Engineer: What surface does this minibinder cover? Its target is a DUF1573 domain-containing protein from Paracoccaceae.

Target sequence: MRPFLALLILATPAVAQETTTPPSPRDGGAVAQLLHAHTLFDLALARKDPLATLSAARLAAGITATDDDRAPTPPGEPVPATYPTAEVMFTAAKALAKEDDLVTDLTARTLTESANAPTLTVIRSTRGIAGGEAQVWQLPFFAASPAEIGLLGDGKANLDLSVTLAEDIPICLDTAPADRALCSFVPEENATFTITVTNLGETTATYSLLTN

Starting binder, 93 residues: SDLGELINNPEEFARRLPTLNADEMEEVAGALMIDFLERPLATRDKEKKAKYLAIVDKAAAIIKKLERGDDEGKVRKELEALFDESQEIIAAA

Co-folded model of the target and the binder:
């Protein structure tokens, strides 16, 4: 009897089972992208870096923010969004580029490509919020779909973001002393979540609540 | 030689403004926009931030008008008014 060595093939199960690696909501959604664009824009301006500014503009241009009539409790003052638009970011990149032909050309090409590309959409609600005030939103999200909830302030606010299910089941808390906040999660069921925005500062601030 | 520096010299701005062409006015408006974008990063005062962002939006609108070829005389008056407003905001700070 011959020994067979053939083989082992295992069946390699080639499994890079992407289905066993949970997606990370914080890494990929439209709300996170818009917040990252604004953080990069602030850094790029402080460094007078036209390429970084253009990169921020490109990221922001990939997102369309649509205003909605949803309201918190107490309702707060509905106001226009006050953060720089992608158009302002492109104009800033061009101004910083001055006579750098490479950055000027990239800015013009990127603007044209962005104008012709589809965008991701976020839903935006912008409110004034007095110092020490909290505003509470009740918003639905779907099971098994990554949910993103973000705050984009006016550059000076100190805002906390808290997300709970059924009043007392904690989902996410962002208490960084900044005017930006992000909560990302994957709901286990279709549900309405309680979103609490708190202005920890002493003066009135403006913020945009951003959801996917 | 950098026209953007006119935003730091009101007397020279007033002297040069009547002779600036559209491209030169765009450079000055761009410098004003960048300066006022950076000012909110340096201040904790939220009411001042709103005024600074209003200057940014008006400067961006002037740049857009210049790029689409709007009447230069009209845009020059708008740039002068915006610069005057910006100086009032700076002086009140």
């Amino acid at each position: 009897m011959r020994p067979f060595l053939a083989l082992l093939i295992l069946a390699t199960p080639a499994v890079a089972q992407e289905t066993t690696t949970p997606p990370s909501p914080r890494d990929g959604g439209a709300v996170a992208q818009l917040l990252h664009a604004h953080t990069l824009f602030d850094l790029a301006l402080a460094r007078k870096d036209p390429l970084a500014t253009l990169s921020a503009a490109r990221l922001a241009a990939g997102i369309t923010a649509t205003d909605d009539d949803r309201a918190p409790t107490p309702p707060g003052e509905p106001v226009p969004a006050t953060y720089p638009t992608a158009e302002v970011m492109f104009t800033a990149a061009k101004a910083l580029a001055k006579e750098d032909d490479l950055v000027t050309d990239l800015t013009a090409r990127t603007l044209t490509e962005s104008a012709n590309a589809p965008t991701l959409t976020v839903i935006r609600s912008t409110r004034g919020i007095a110092g020490g005030e909290a505003q509470v939103w009740q918003l639905p999200f779907f099971a098994a779909s990554p949910a993103e909830i973000g705050l984009l302030g006016d550059g000076k606010a100190n805002l906390d973001l808290s997300v709970t299910l059924a009043e007392d089941i904690p989902i996410c808390l962002d208490t960084a002393p900044a005017d930006r906040a992000l909560c990302s999660f994957v709901p286990e069921e279709n549900a309405t979540f309680t979103i609490t925005v708190t202005n920890l500062g002493e003066t009135t601030a403006t913020y945009s609540l951003l959801t996917n | 030689s950098d026209l953007g520096e006119l935003i730091n010299n009101p007397e020279e701005f007033a002297r040069r403004l009547p002779t600036l062409n559209a491209d030169e006015m765009e450079e000055v408006a761009g410098a004003l926009m960048i300066d006022f974008l950076e000012r909110p990063l340096a201040t904790r005062d939220k009411e001042k931030k709103a005024k600074y962002l209003a200057i940014v939006d008006k400067a961006a609108a002037i740049i857009k008008k210049l790029e689409r070829g709007d009447d230069e005389g009209k845009v020059r008056k708008e740039l002068e008014a915006l610069f005057d407003e910006s100086q009032e905001i700076i002086a009140a700070a």

Analyst: It covers a mostly helical patch, where target Phe41, Leu45, Val88, Thr91, Ala92, Ala95 and Leu96 form a largely nonpolar surface bordered by charges. The binder lays its third and fourth helices against it. Every structure and outcome here is a computational prediction, with no laboratory measurement behind it. Each variant is compared with the parent sequence, meaning the best design so far.

Engineer: What does changing binder threonine 43 to glutamine do?

Analyst: It is computed to be unfavorable. Binder Thr43 sits in a loop without a lasting target contact, and the variant cannot be placed reliably, so contacts do not explain the loss.

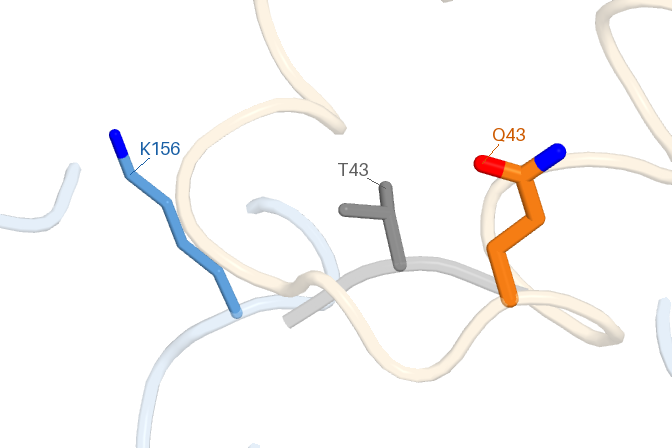
Threonine 43 to glutamine near target Lys156, with the old side chain gray, the new one orange and target residues blue. Here and below, any dashes link polar atoms that lie close in one sampled model; the text goes by what most predictions agree on, which may be fewer bonds.

Engineer: And arginine 44 to tryptophan with leucine 53 to tyrosine?

Analyst: The pair is computed to be neutral. The binder shifts, and its loop residue Trp44 grazes target Thr204. On helix 4, Tyr53 rests against target Thr82, which leucine only brushes, and hydrogen-bonds to the backbone of target Asp154. These added contacts bring no net benefit, so the parent sequence stays.

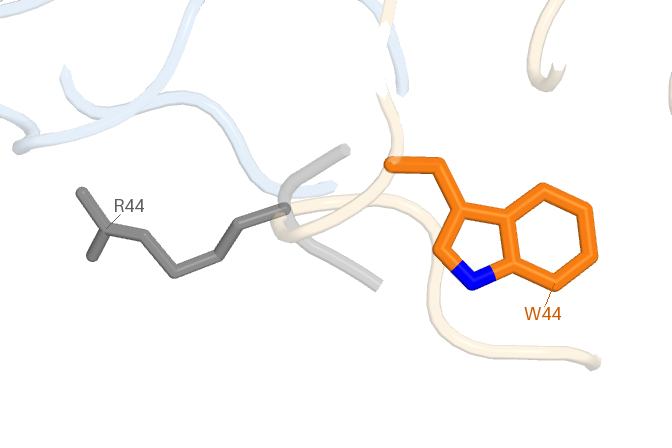
Arginine 44 to tryptophan, with the old binder overlaid on the new pose and no target residue close enough to draw.

Engineer: How about leucine 41 to asparagine?

Analyst: Essentially no change is computed. This helix 3 position trades contact with target Asp42 for target Lys156, suggesting that its charged surroundings can accommodate a polar side chain.

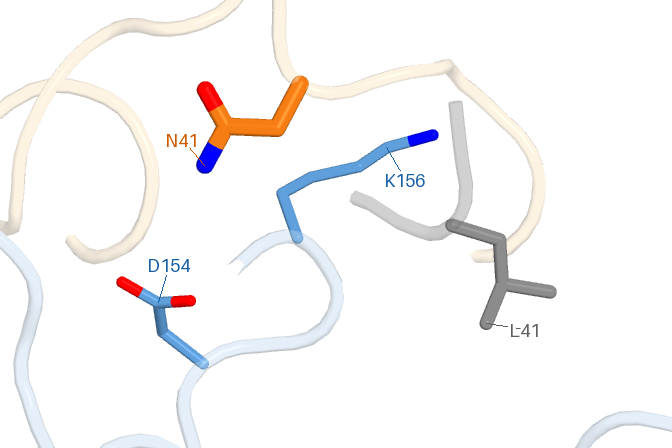
Leucine 41 to asparagine near target Asp154 and Lys156, with the old binder overlaid on the new pose.

Engineer: What about alanine 60 to asparagine?

Analyst: That is computed to be strongly favorable, and it enters the parent sequence. On helix 4, Ala60 hardly reaches target Val88, whereas Asn60 sits against it and hydrogen-bonds to target Thr91. The amide probably fills spare room while partnering the threonine. Binder Lys64 also bonds to Thr91, giving up its salt bridge to target Glu87, and binder Leu41 gains a backbone hydrogen bond to target Lys156.

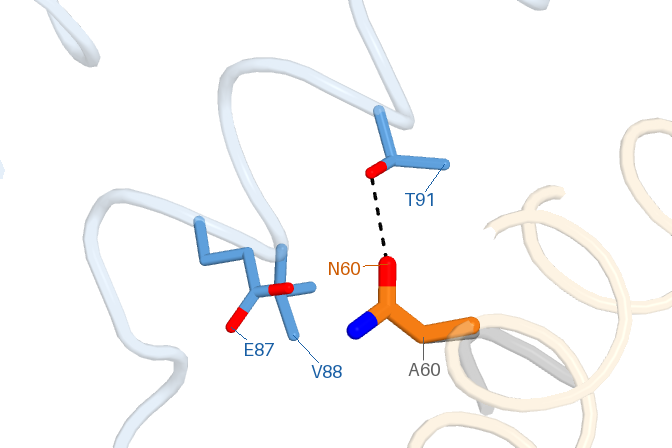
Alanine 60 to asparagine beside target Glu87, Val88 and Thr91.

Engineer: And glutamate 38 to methionine?

Analyst: The substitution is computed to be unfavorable. Glu38, on binder helix 3, forms a salt bridge with target Lys48, while methionine merely leans on that lysine. A nonpolar side chain may be a poor match for this charged edge.

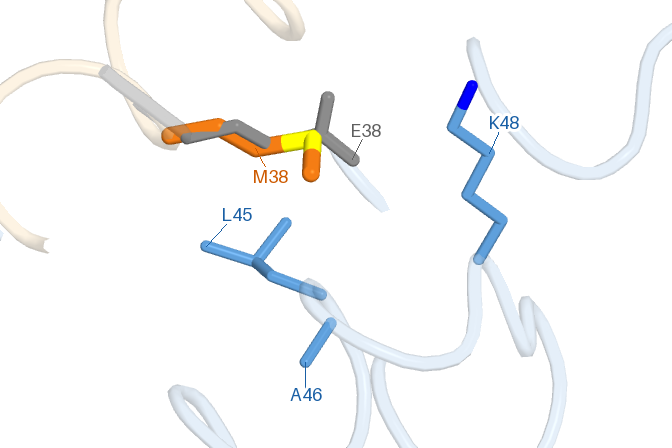
Glutamate 38 to methionine beside target Leu45, Ala46 and Lys48.

Engineer: How does methionine 33 to isoleucine fare?

Analyst: It is computed to be strongly unfavorable. From helix 3, Met33 lies across target Thr91 and Ala92, but isoleucine reaches only Thr91. Binder Lys64 also switches from target Thr91 back to Glu87. The shorter, branched side chain apparently cannot match methionine's flexible reach.

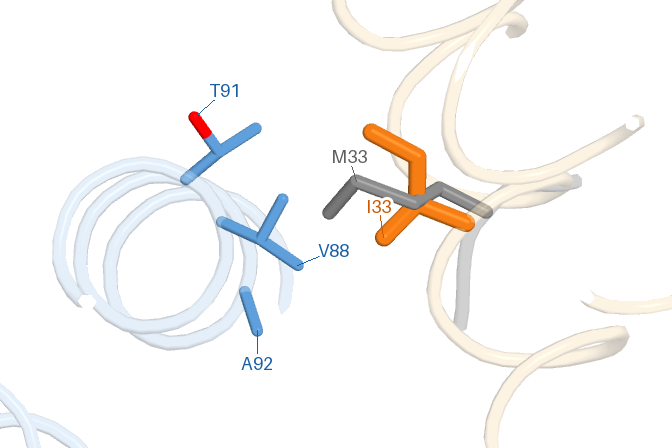
Methionine 33 to isoleucine near target Val88, Thr91 and Ala92.

Engineer: What of glycine 30 to methionine with asparagine 60 to histidine?

Analyst: Together they are computed to be unfavorable. On helix 3, Gly30 just grazes target Ala95, while Met30 presses on both Lys94 and Ala95. Binder His60 keeps the hydrogen bond to target Thr91 and adds contact with target Glu87, which binder Lys64 loses. Crowding is plausible, but neither substitution can be blamed alone.

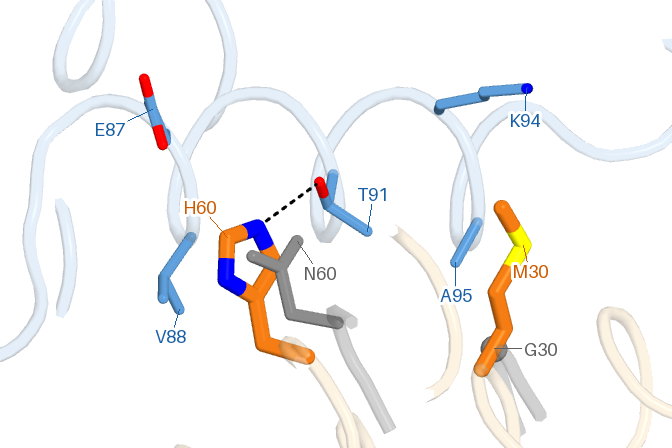
Glycine 30 to methionine and asparagine 60 to histidine, with target Glu87, Val88, Thr91, Lys94 and Ala95.

Engineer: And glutamate 38 to asparagine with leucine 41 to alanine?

Analyst: This variant is computed to be neutral. The salt bridge to target Lys48 and the backbone bond to target Lys156 give way to glancing contacts, and binder Lys49 leaves target Asp154. Those peripheral interactions seem dispensable here.

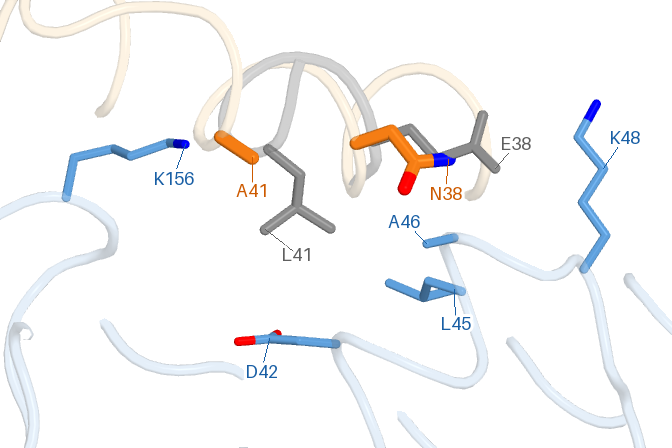
Glutamate 38 to asparagine and leucine 41 to alanine, with target Asp42, Leu45, Ala46, Lys48 and Lys156.

Engineer: What does isoleucine 34 to valine do?

Analyst: The computed effect is unfavorable. Ile34, on binder helix 3, covers target Ala92, Ala95 and Leu96. Valine is one carbon smaller and misses Ala95, probably leaving this nonpolar patch underfilled.

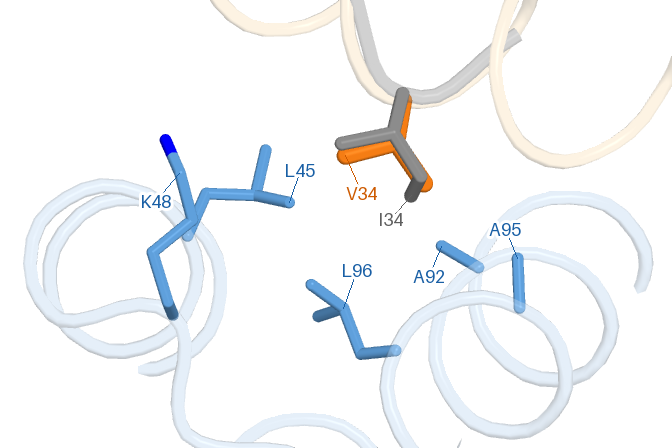
Isoleucine 34 to valine facing target Ala92, Ala95 and Leu96.

Engineer: How about glycine 30 to tyrosine?

Analyst: That is computed to be strongly unfavorable, and no reliable binding arrangement emerges. Binder Gly30 lies close to target Ala95, so there may be no room for an aromatic ring.

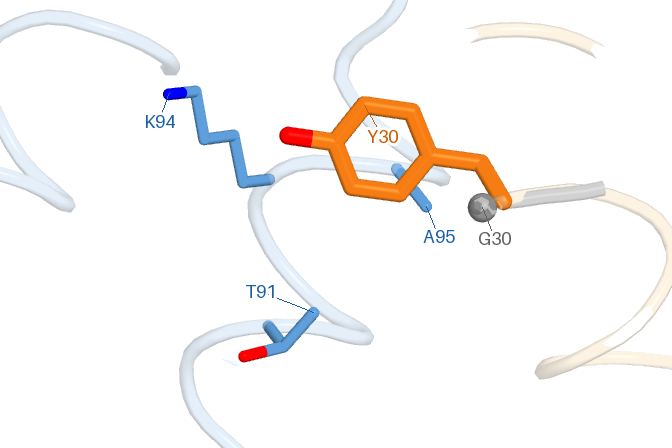
Glycine 30 to tyrosine near target Thr91, Lys94 and Ala95.

Engineer: And glutamate 38 to glutamine?

Analyst: Glutamine is computed to be neutral in effect. It replaces the salt bridge to target Lys48 with a hydrogen bond to the backbone of target Leu45. Alongside the methionine and asparagine variants, this suggests that polarity matters more than charge here.

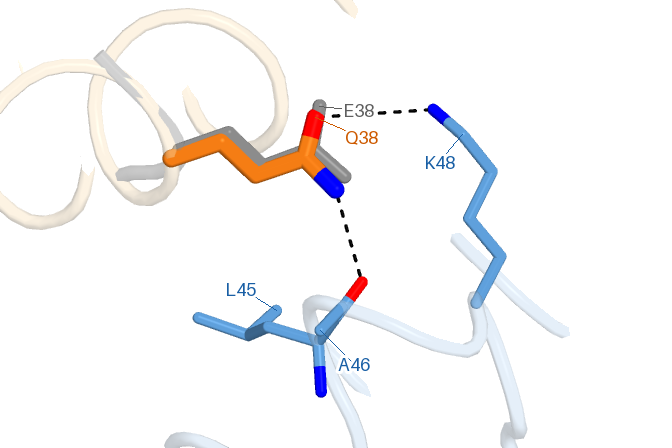
Glutamate 38 to glutamine beside target Leu45, Ala46 and Lys48.

Engineer: What happens with leucine 37 to proline?

Analyst: It is computed to be unfavorable. Binder Leu37 nestles among target Phe41, Leu45, Pro84 and Val88, and proline holds none of them. The binder shifts, losing the salt bridges from its Glu26 and Glu38 while its Asp35 and Lys49 form others. Proline lacks a backbone amide hydrogen and may also distort helix 3.

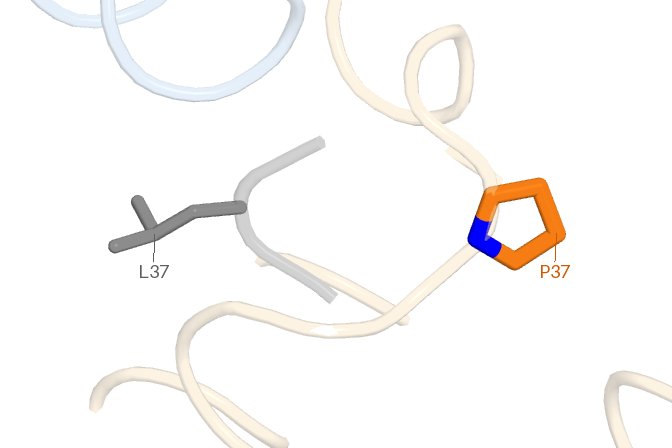
Leucine 37 to proline, with the old binder overlaid on the new pose and no target residue close enough to draw.

Engineer: And isoleucine 34 to tryptophan?

Analyst: A strongly unfavorable result is computed. The variant has no dependable placement, so I can only infer that tryptophan is too bulky for isoleucine's seat against target Ala92, Ala95 and Leu96.

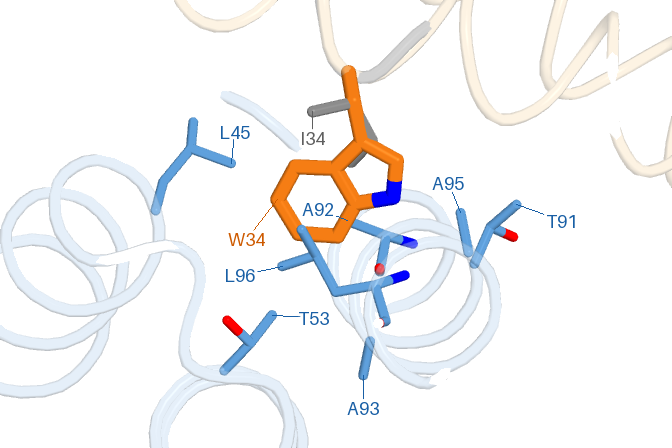
Isoleucine 34 to tryptophan, overlaid on the earlier pose near target Ala92, Ala95 and Leu96.

Engineer: How does proline 40 to tryptophan fare?

Analyst: It is computed to be strongly favorable and joins the parent sequence. On helix 3, Pro40 only brushes target Lys156, while Trp40 lies against target Pro84. Binder Lys46 gains a hydrogen bond to target Thr206, and binder Leu53 meets target Tyr83. Aromatic rings pair well with proline, which may explain the gain, though removing a proline from the helix could also help.

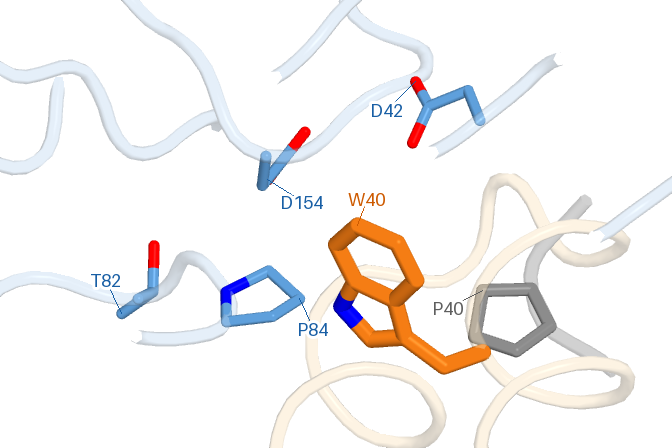
Proline 40 to tryptophan among target Asp42, Thr82, Pro84 and Asp154.

Engineer: What about leucine 41 to glutamine with lysine 46 to arginine?

Analyst: The pair is computed to be favorable, and both carry forward. In the parent sequence, Leu41 touches target Asp42, Leu45 and Ala46 and makes a backbone bond to target Lys156; Gln41 instead hydrogen-bonds to the backbone of Asp42. On helix 4, Arg46 retains lysine's contact with target Thr204 and bond to Thr206, and adds Ala205, perhaps through its broader tip. Either substitution could supply the benefit.

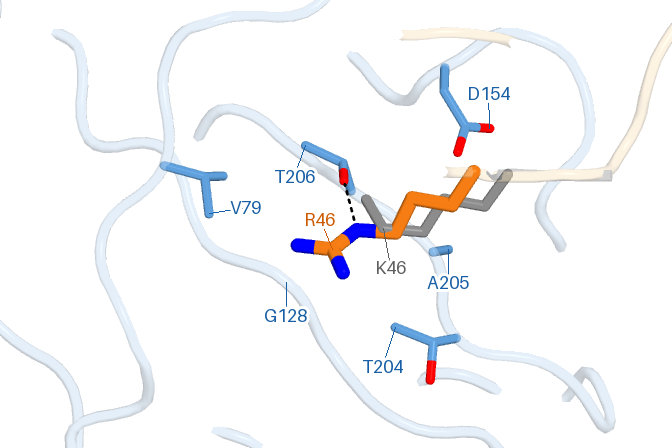
Lysine 46 to arginine near target Thr204, Ala205 and Thr206.

Engineer: And methionine 33 to asparagine with tryptophan 40 to isoleucine?

Analyst: Together they are computed to be strongly unfavorable, leaving the binder's position uncertain. They replace the side chains covering target Thr91, Ala92 and Pro84, so lost packing is a likely cause, though their shares cannot be separated.

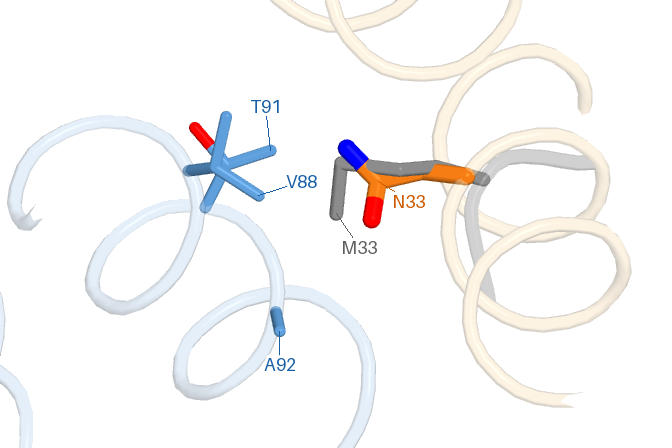
Methionine 33 to asparagine near target Val88, Thr91 and Ala92.

Engineer: What does isoleucine 34 to methionine do?

Analyst: It is computed to be neutral, so isoleucine stays. Methionine covers the same target Ala92, Ala95 and Leu96, which seems sufficient, although binder Leu37 loses target Pro84 and binder Lys64 loses its bond to target Thr91.

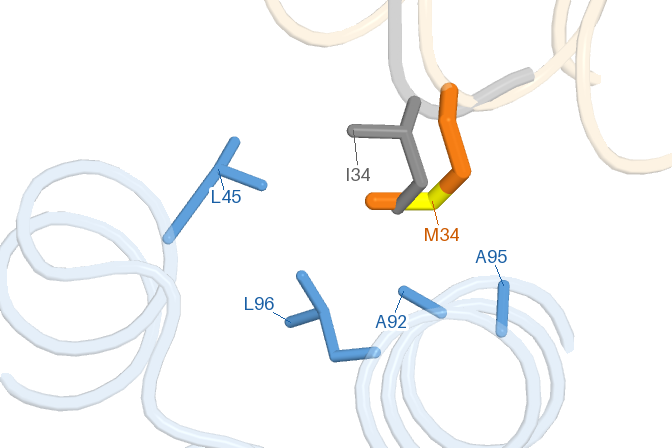
Isoleucine 34 to methionine beside target Leu45, Ala92, Ala95 and Leu96.

Engineer: Which design is best overall?

Analyst: The one combining alanine 60 to asparagine, proline 40 to tryptophan, leucine 41 to glutamine and lysine 46 to arginine. It is computed to be far more favorable than the start, with a confidently predicted interface.

Its sequence: SDLGELINNPEEFARRLPTLNADEMEEVAGALMIDFLERWQATRDREKKAKYLAIVDKANAIIKKLERGDDEGKVRKELEALFDESQEIIAAA

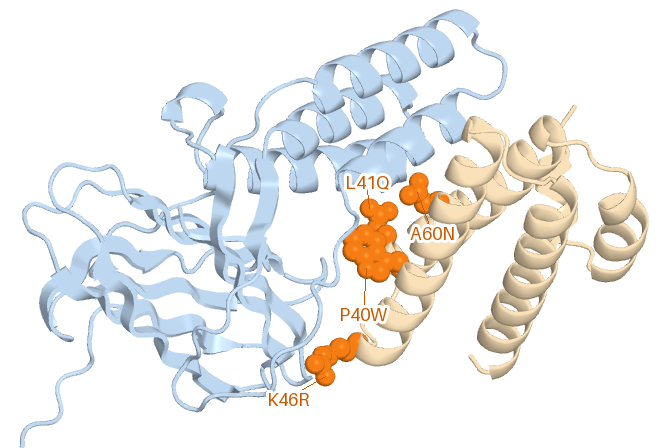
The whole final complex, with the target pale blue, the binder pale orange and side chains that differ from the start as orange spheres.

Engineer: So what does this target want from a binder?

Analyst: The predictions favor a closely fitted nonpolar face on binder helix 3: methionine at 33 over target Thr91 and Ala92, isoleucine or methionine at 34 against target Ala92, Ala95 and Leu96, and leucine at 37 among target Phe41, Leu45 and Val88. The largest gains come from binder Trp40 on target Pro84 and binder Asn60 bonding to target Thr91.

At the edges, they favor a polar side chain at binder position 38, and Gln41 and Arg46 as a pair. Within the binder, they argue against bulk at 30, isoleucine at 33, valine or tryptophan at 34, proline at 37, methionine at 38 and glutamine at 43.